# Mutational analysis of a minibinder against an IrrE N-terminal-like domain

The target is an IrrE N-terminal-like domain-containing protein from a Caulobacteraceae bacterium; the sequence studied may represent just one of its domains.

Target sequence: MAEDHDITIAGQRWLLRFTRLKGRADGWTCYDERPPKMLVDDRLKNGQRLETVLHELAHAVLGSTISEETVTELARVQRRVLWQILRYREVPRGE

The site is largely hydrophobic and helical, running from target Leu50 to Leu62 and from Thr70 to Arg87. A loop bearing Ile66 and Ser67 links these stretches, and strand residues such as Ile7 and Ile9 lie alongside. The binder is a 64-residue miniprotein that approaches mainly through its helix, its third strand and the loop between them.

Starting binder sequence: MKVEVEEDKNGYLEVRLYREDKKDKNGEPLLVAKFKVRKEPGLTKEKVKQLMELQIKLMEEDEQ

Computed backbone of the complex, before any changes:
């Protein structure tokens, strides 16, 4: 029962999917699938869910050669801006 | 929200995020955040701007 979103990145269709991840990772970016995918564990909630989405988006946009440290820093900063400062929140699904 | 990214002279990319719906005392868009990331091969100000804009767009669409 996955939650799927289509996202266009540089003219390419990507799939953002919230689903149970078996390998204990919070998120995963799959460049080589068609369409390429960003996976986020569906047990994540609130700010951690947002941060994980931001993290995987950074991988998708910046590419596989960018360091994990940079991706992590960008995700943490953007979570602080969106979640803590601007107070962005998701609209509940299934209502 | 508006995103500006500039390269500084110390080898960093400086990111500035502004609210467009508010102004500071000088009539400029209100600065919400400023931070830096160290440059590395393949990391460009254009990609960082694209990323920040995409992240904001997705959150704004979901909120509405």
């Amino acid at each position: 029962m996955a939650e799927d979103h289509d996202i266009t990145i540089a003219g390419q269709r990507w799939l953002l999917r919230f689903t149970r991840l078996k390998g204990r990772a919070d998120g995963w970016t799959c460049y080589d699938e068609r369409p390429p995918k960003m996976l986020v564990d569906d047990r994540l909630k609130n700010g951690q869910r947002l941060e994980t989405v931001l993290h995987e988006l950074a991988h998708a946009v910046l590419g596989s050669t960018i360091s994990e440290e940079t991706v992590t820093e960008l995700a943490r900063v953007q979570r602080r801006v969106l979640w803590q400062i601007l107070r962005y929140r998701e609209v509940p699904r299934g209502e | 929200m508006k995103v500006e990214v500039e390269e500084d002279k110390n080898g960093y990319l400086e990111v500035r995020l502004y609210r467009e719906d508010k102004k500071d005392k000088n009539g400029e868009p209100l600065l919400v955040a400023k931070f830096k990331v160290r440059k590395e091969p393949g990391l460009t100000k254009e990609k960082v701007k694209q990323l920040m804009e995409l992240q904001i767009k997705l959150m704004e669409e979901d909120e509405q």

All structures and effects on binding described here are computed, not measured. Each variant carries one mutation and is compared with the incumbent, the best design up to that point.

## E40F

Binder Glu40, in the loop before the helix, touches target Ile66 and hydrogen-bonds to Ser67 and Thr70. Replacing it with phenylalanine is expected to reduce affinity sharply. The variant cannot be placed reliably on the target, plausibly because a phenyl ring accepts none of those hydrogen bonds.

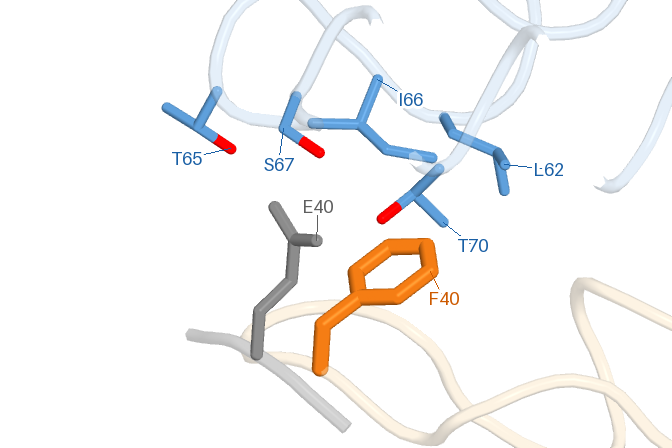
E40F near target Ile66, Ser67 and Thr70, with the old side chain in gray, the new one in orange and target residues in blue. Dashes in these pictures mark polar contacts in a single prediction; the description keeps to bonds found in a majority of the models.

## Q64I

The binder's C-terminal Gln64 has no persistent contact with the target. Isoleucine here is expected to enhance affinity, and Q64I joins the incumbent. The new side chain meets target Val53, binder Glu63 gains a hydrogen bond to target His5, and binder Asp62 no longer sits beside the like-charged target Glu90. A hydrophobic anchor probably helps to seat the tail.

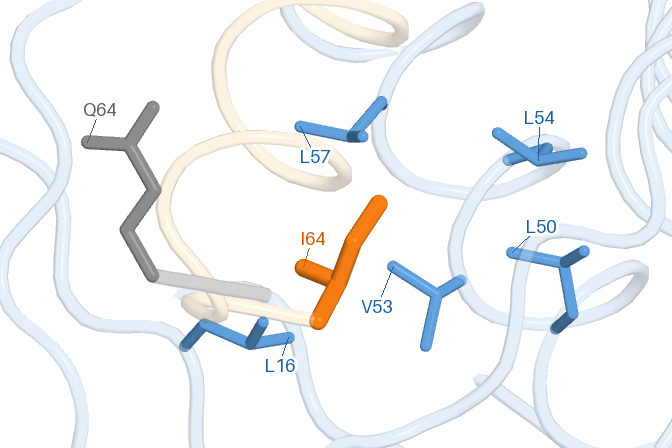
Q64I near target Leu50, Val53 and Leu54, with the old binder laid onto the new pose.

## V37D

Binder Val37, on the third strand, rests against target Glu73 and Leu74. With aspartate in its place, a large reduction in affinity is expected. No dependable binding pose emerges. A carboxylate would suit neither neighbor, being costly to bury against leucine and repelled by glutamate.

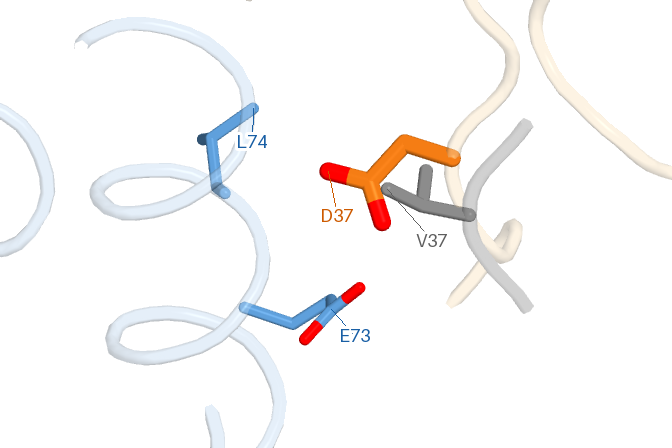
V37D beside target Glu73 and Leu74.

## L43I

Binder Leu43, in the loop before the helix, contacts target Leu62, Ile66 and Thr70. Its isomer isoleucine is expected to reduce affinity greatly, and the arrangement of the complex becomes uncertain. Since size and hydrophobicity barely change, shape is the likely cause: branching at the β-carbon may crowd the loop.

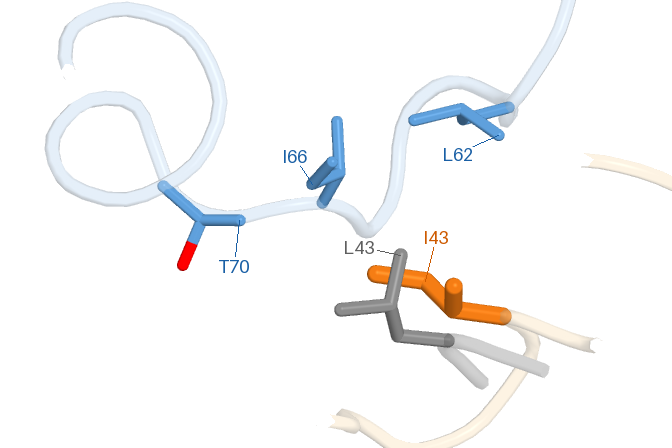
L43I beside target Leu62, Ile66 and Thr70.

## E40M

Methionine replaces binder Glu40, which lies against target Ile66 and Ser67 and hydrogen-bonds to Ser67 and Thr70. Affinity is expected to fall steeply, with no convincing pose for the variant. Methionine is flexible and similar in length to glutamate, so the problem appears to be the missing polar group more than bulk.

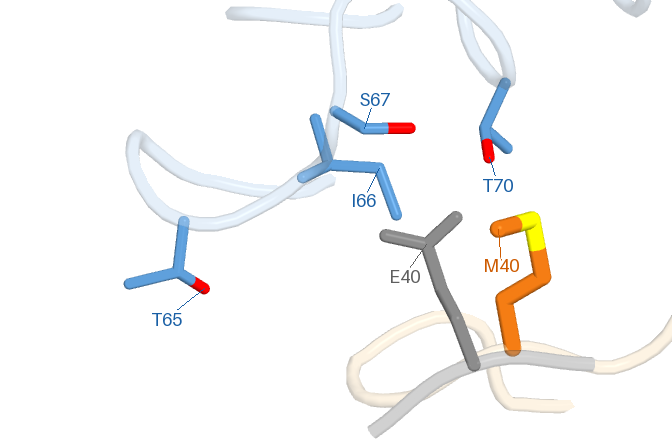
E40M beside target Thr65, Ile66, Ser67 and Thr70.

## I64N

Binder Ile64 contacts target Val53 in the incumbent. Asparagine at this position is expected to reduce affinity. It only grazes target Val91, and the tail reverts to its earlier contacts: binder Glu63 loses target His5, while binder Asp62 hydrogen-bonds to the backbone of target Val91 and again lies near Glu90. This supports the idea of a hydrophobic anchor.

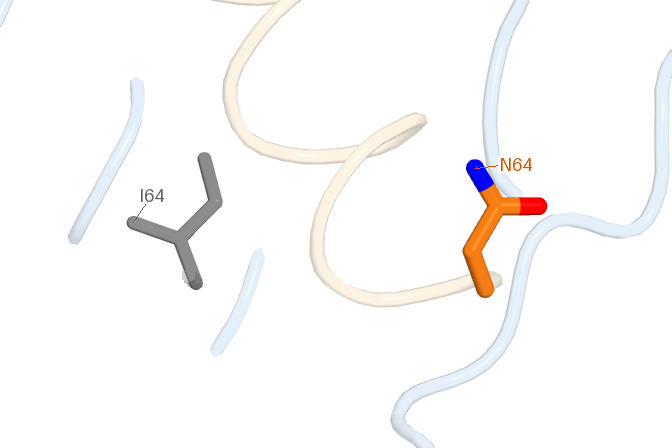
I64N, with the old binder laid onto the new pose and no target residue close enough to be drawn.

## G42N

Binder Gly42 sits in the loop before the helix and just brushes target Ile66. Mutation to asparagine is expected to reduce affinity substantially. Although Asn42 forms a hydrogen bond to target Thr65, the distant tail loses its contacts with target His5 and Val53. The loop may need glycine's backbone freedom, and altering it may shift the whole binder.

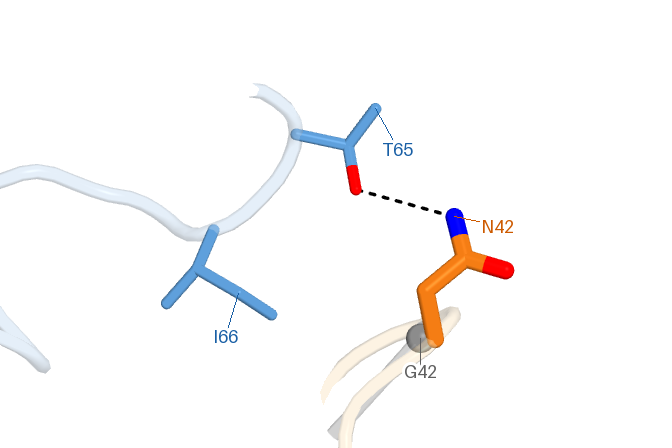
G42N beside target Thr65 and Ile66.

## K47M

Binder Lys47, in the helix, lies against target Leu62. A reduction in affinity is expected when it becomes methionine. Met47 keeps that contact and adds target Ile66. Elsewhere, binder Met52 gains target Gln78 and Leu82, and binder Phe35 replaces Leu17 against target Val81. These contacts do not explain the outcome, though lysine can combine nonpolar packing with a charged tip, as methionine cannot.

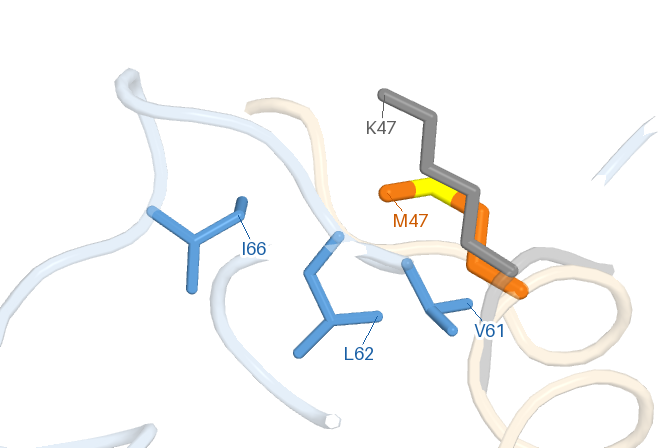
K47M beside target Val61, Leu62 and Ile66.

## Q55L

From the helix, binder Gln55 touches target Leu54, Leu57 and Gln78, hydrogen-bonding to Gln78 and the backbone of Leu54. Leucine is expected to reduce affinity. It keeps the same three neighbors but loses both hydrogen bonds, and small contact changes around the binder's strands and loop do not compensate. Even among leucines, the target seems to have polar groups that need a partner.

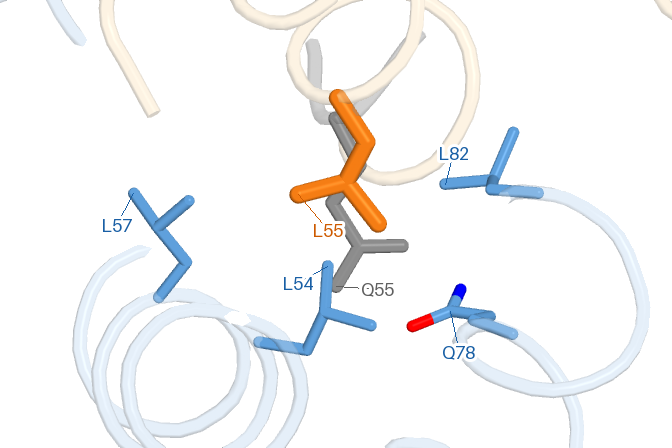
Q55L among target Leu54, Leu57, Gln78 and Leu82.

## F35Y

Binder Phe35, on the third strand, leans on target Val77. Tyrosine is expected to enhance affinity, so the incumbent becomes Q64I+F35Y. Tyr35 contacts target Val77, Gln78 and Val81 and hydrogen-bonds to Gln78. Binder Met52 gains target Leu82, whereas binder Leu17 loses Val81, and binder Gln55 loses Leu57 and its backbone bond to Leu54. The likely advantage is a hydroxyl that engages target Gln78 while the ring preserves the packing.

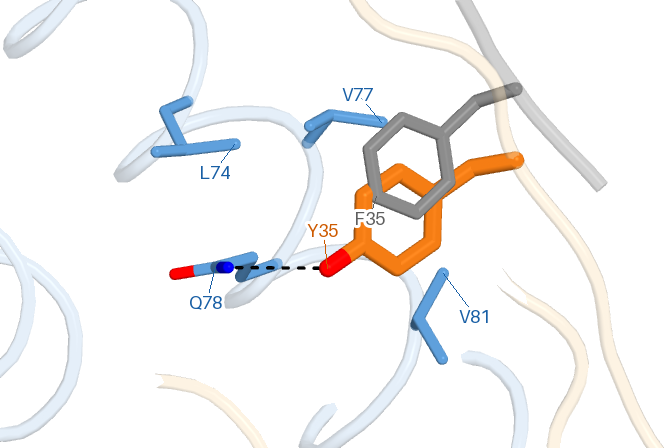
F35Y beside target Leu74, Val77, Gln78 and Val81.

## I64R

In the current incumbent's model, binder Ile64 contacts target His5 and Phe18, which suggests some mobility in the tail. Exchanging it for arginine is expected to reduce affinity. Arg64 gives up these contacts and lies near target Arg93, probably adding charge repulsion to the loss of the anchor.

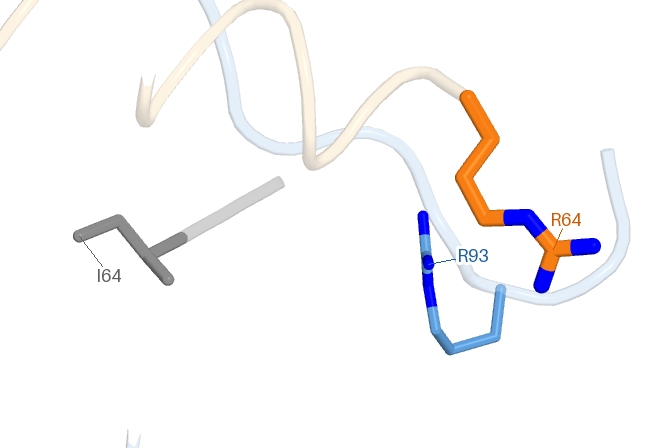
I64R near target Arg93, with the old binder laid onto the new pose.

## E40S

Binder Glu40, which contacts target Ile66 and Thr70 and hydrogen-bonds to Ser67 and Thr70, is shortened to serine. The expected result is reduced affinity, though the drop is smaller than those seen earlier with phenylalanine and methionine. Ser40 retains only the bond to Thr70. A short polar group apparently does part of the job but lacks the reach for Ser67.

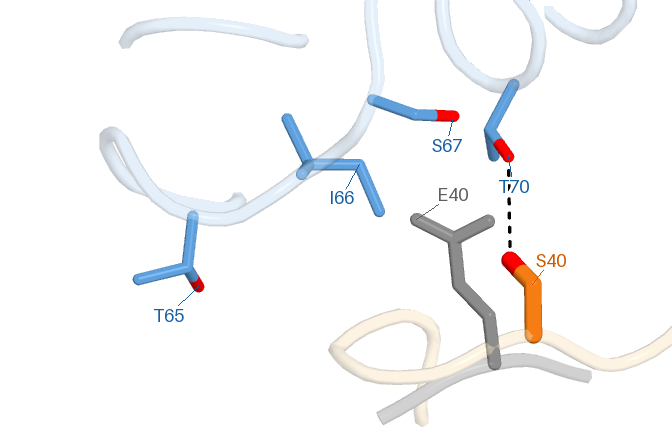
E40S beside target Thr65, Ile66, Ser67 and Thr70.

## E60K

Binder Glu60, late in the helix, lies against target Tyr88 and hydrogen-bonds to it. Reversing the charge with lysine is expected to reduce affinity markedly. Lys60 loses Tyr88 and makes only slight contact with target Val91. The missing hydrogen bond may contribute, as may a positive charge near the target's arginine-rich C-terminal region.

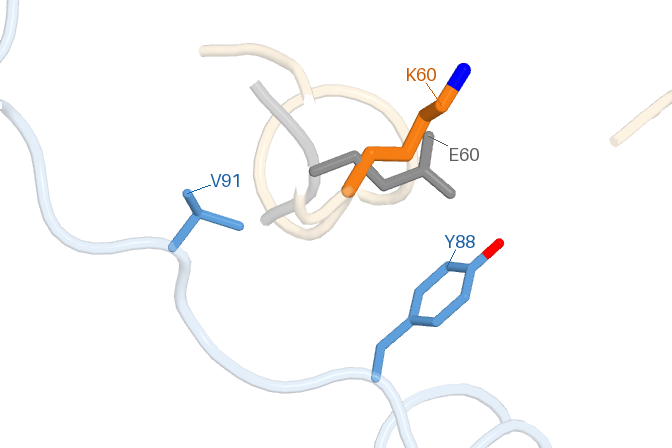
E60K near target Tyr88 and Val91.

## M1R

The binder's N-terminal Met1 touches target Tyr88. For arginine at this position, reduced affinity is expected. Arg1 finds no lasting partner on the target, presumably because its charged group prefers solvent to the surface that methionine covers.

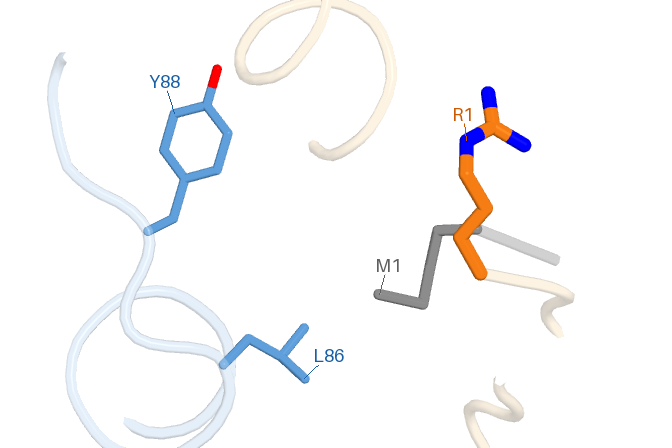
M1R near target Leu86 and Tyr88.

## L43M

Binder Leu43 contacts target Leu62 in this incumbent. Methionine is expected to leave affinity essentially unchanged, and leucine is retained. Met43 touches target Ile66 and Thr70 instead. Its flexible, unbranched chain seems to adapt where isoleucine cannot, trading one contact for others of similar value.

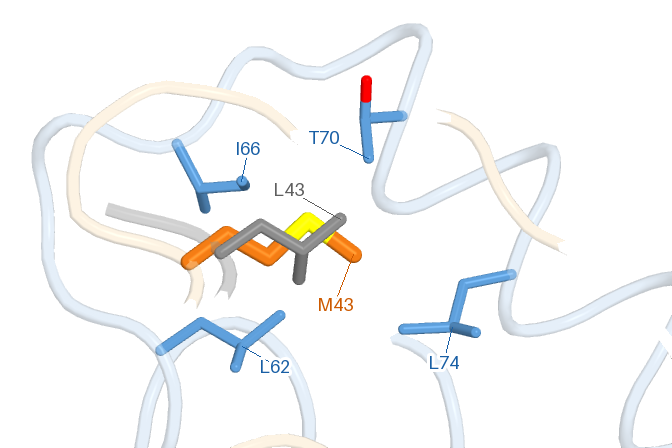
L43M beside target Leu62, Ile66, Thr70 and Leu74.

## E63I

Binder Glu63, in the tail, now has no consistent target partner. Substituting isoleucine is expected to enhance affinity, making Q64I+F35Y+E63I the incumbent. Ile63 rests against target His5, while binder Met1 gains target Ile85 and binder Met59 gains Leu86. Binder Val32 loses target Leu86, Met59 loses Tyr88, and Glu60 loses its hydrogen bond to Tyr88, so that bond is evidently dispensable here. A second nonpolar tail residue probably serves better than an unpaired charge.

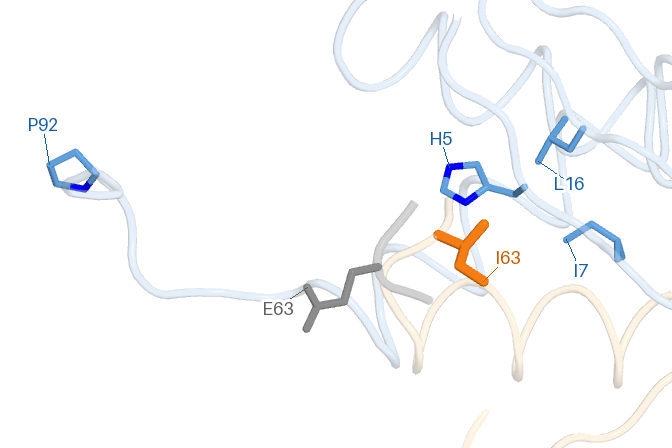
E63I near target His5, Ile7, Leu16 and Pro92.

## L43F

Binder Leu43, here touching target Leu62 and Ile66, is enlarged to phenylalanine. This is expected to reduce affinity severely, and the incumbent stands. Phe43 keeps both neighbors and adds target Thr70, so lost contacts do not account for the result. The rigid ring may strain a space that accommodates leucine or methionine.

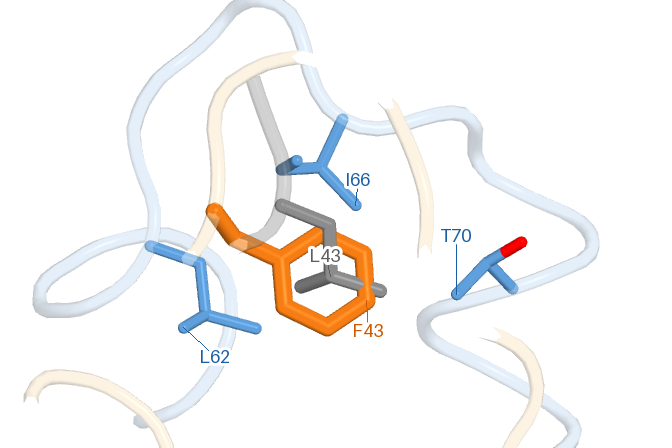
L43F beside target Leu62, Ile66 and Thr70.

## Q64I+F35Y+E63I

The best design overall carries these three mutations. Its interface is modelled with confidence, and its affinity is expected to be greatly enhanced over that of the starting binder.

Final binder sequence: MKVEVEEDKNGYLEVRLYREDKKDKNGEPLLVAKYKVRKEPGLTKEKVKQLMELQIKLMEEDII

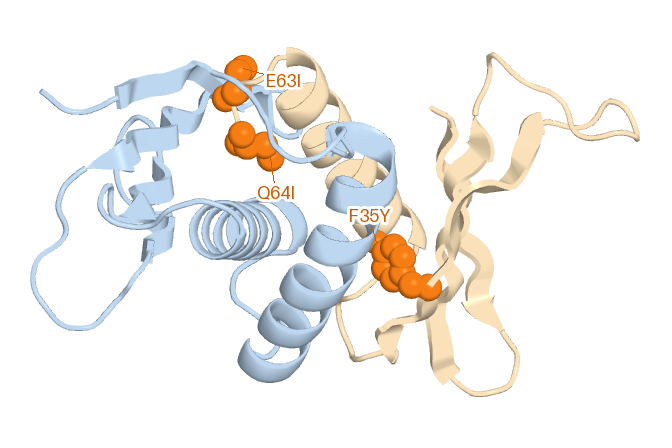
The final complex, with the target in pale blue, the binder in pale orange and the side chains that differ from the start as orange spheres.

## What the predictions favor at this site

The modelled interface rests on a hydrophobic helix face. Binder Leu51, Leu54, Leu58 and Met59, none of which is varied here, cover target residues including Ile7, Ile9, Leu50, Leu57, Val61, Leu62 and Leu82. Beside them, the predictions favor polar partners for target Gln78, supplied by binder Gln55 and Tyr35, and a nonpolar residue at binder position 37 against target Leu74.

In the binder loop, they favor glutamate at 40 to reach target Ser67 and Thr70, glycine at 42, and leucine or methionine at 43. In the helix, lysine is preferred to methionine at 47 and glutamate to lysine at 60. The binder's ends do best with nonpolar side chains: methionine at 1, and isoleucine at 63 and 64 against target His5, Leu50 and Val53.

The predictions argue against nonpolar replacements at binder positions 40 and 55, β-branching or an aromatic ring at 43, negative charge at 37, and positive charge at 1, 60 or 64. Added hydrophobicity is favored at the loosely engaged tail, but not where it displaces a well-placed hydrogen bond or disturbs a close fit.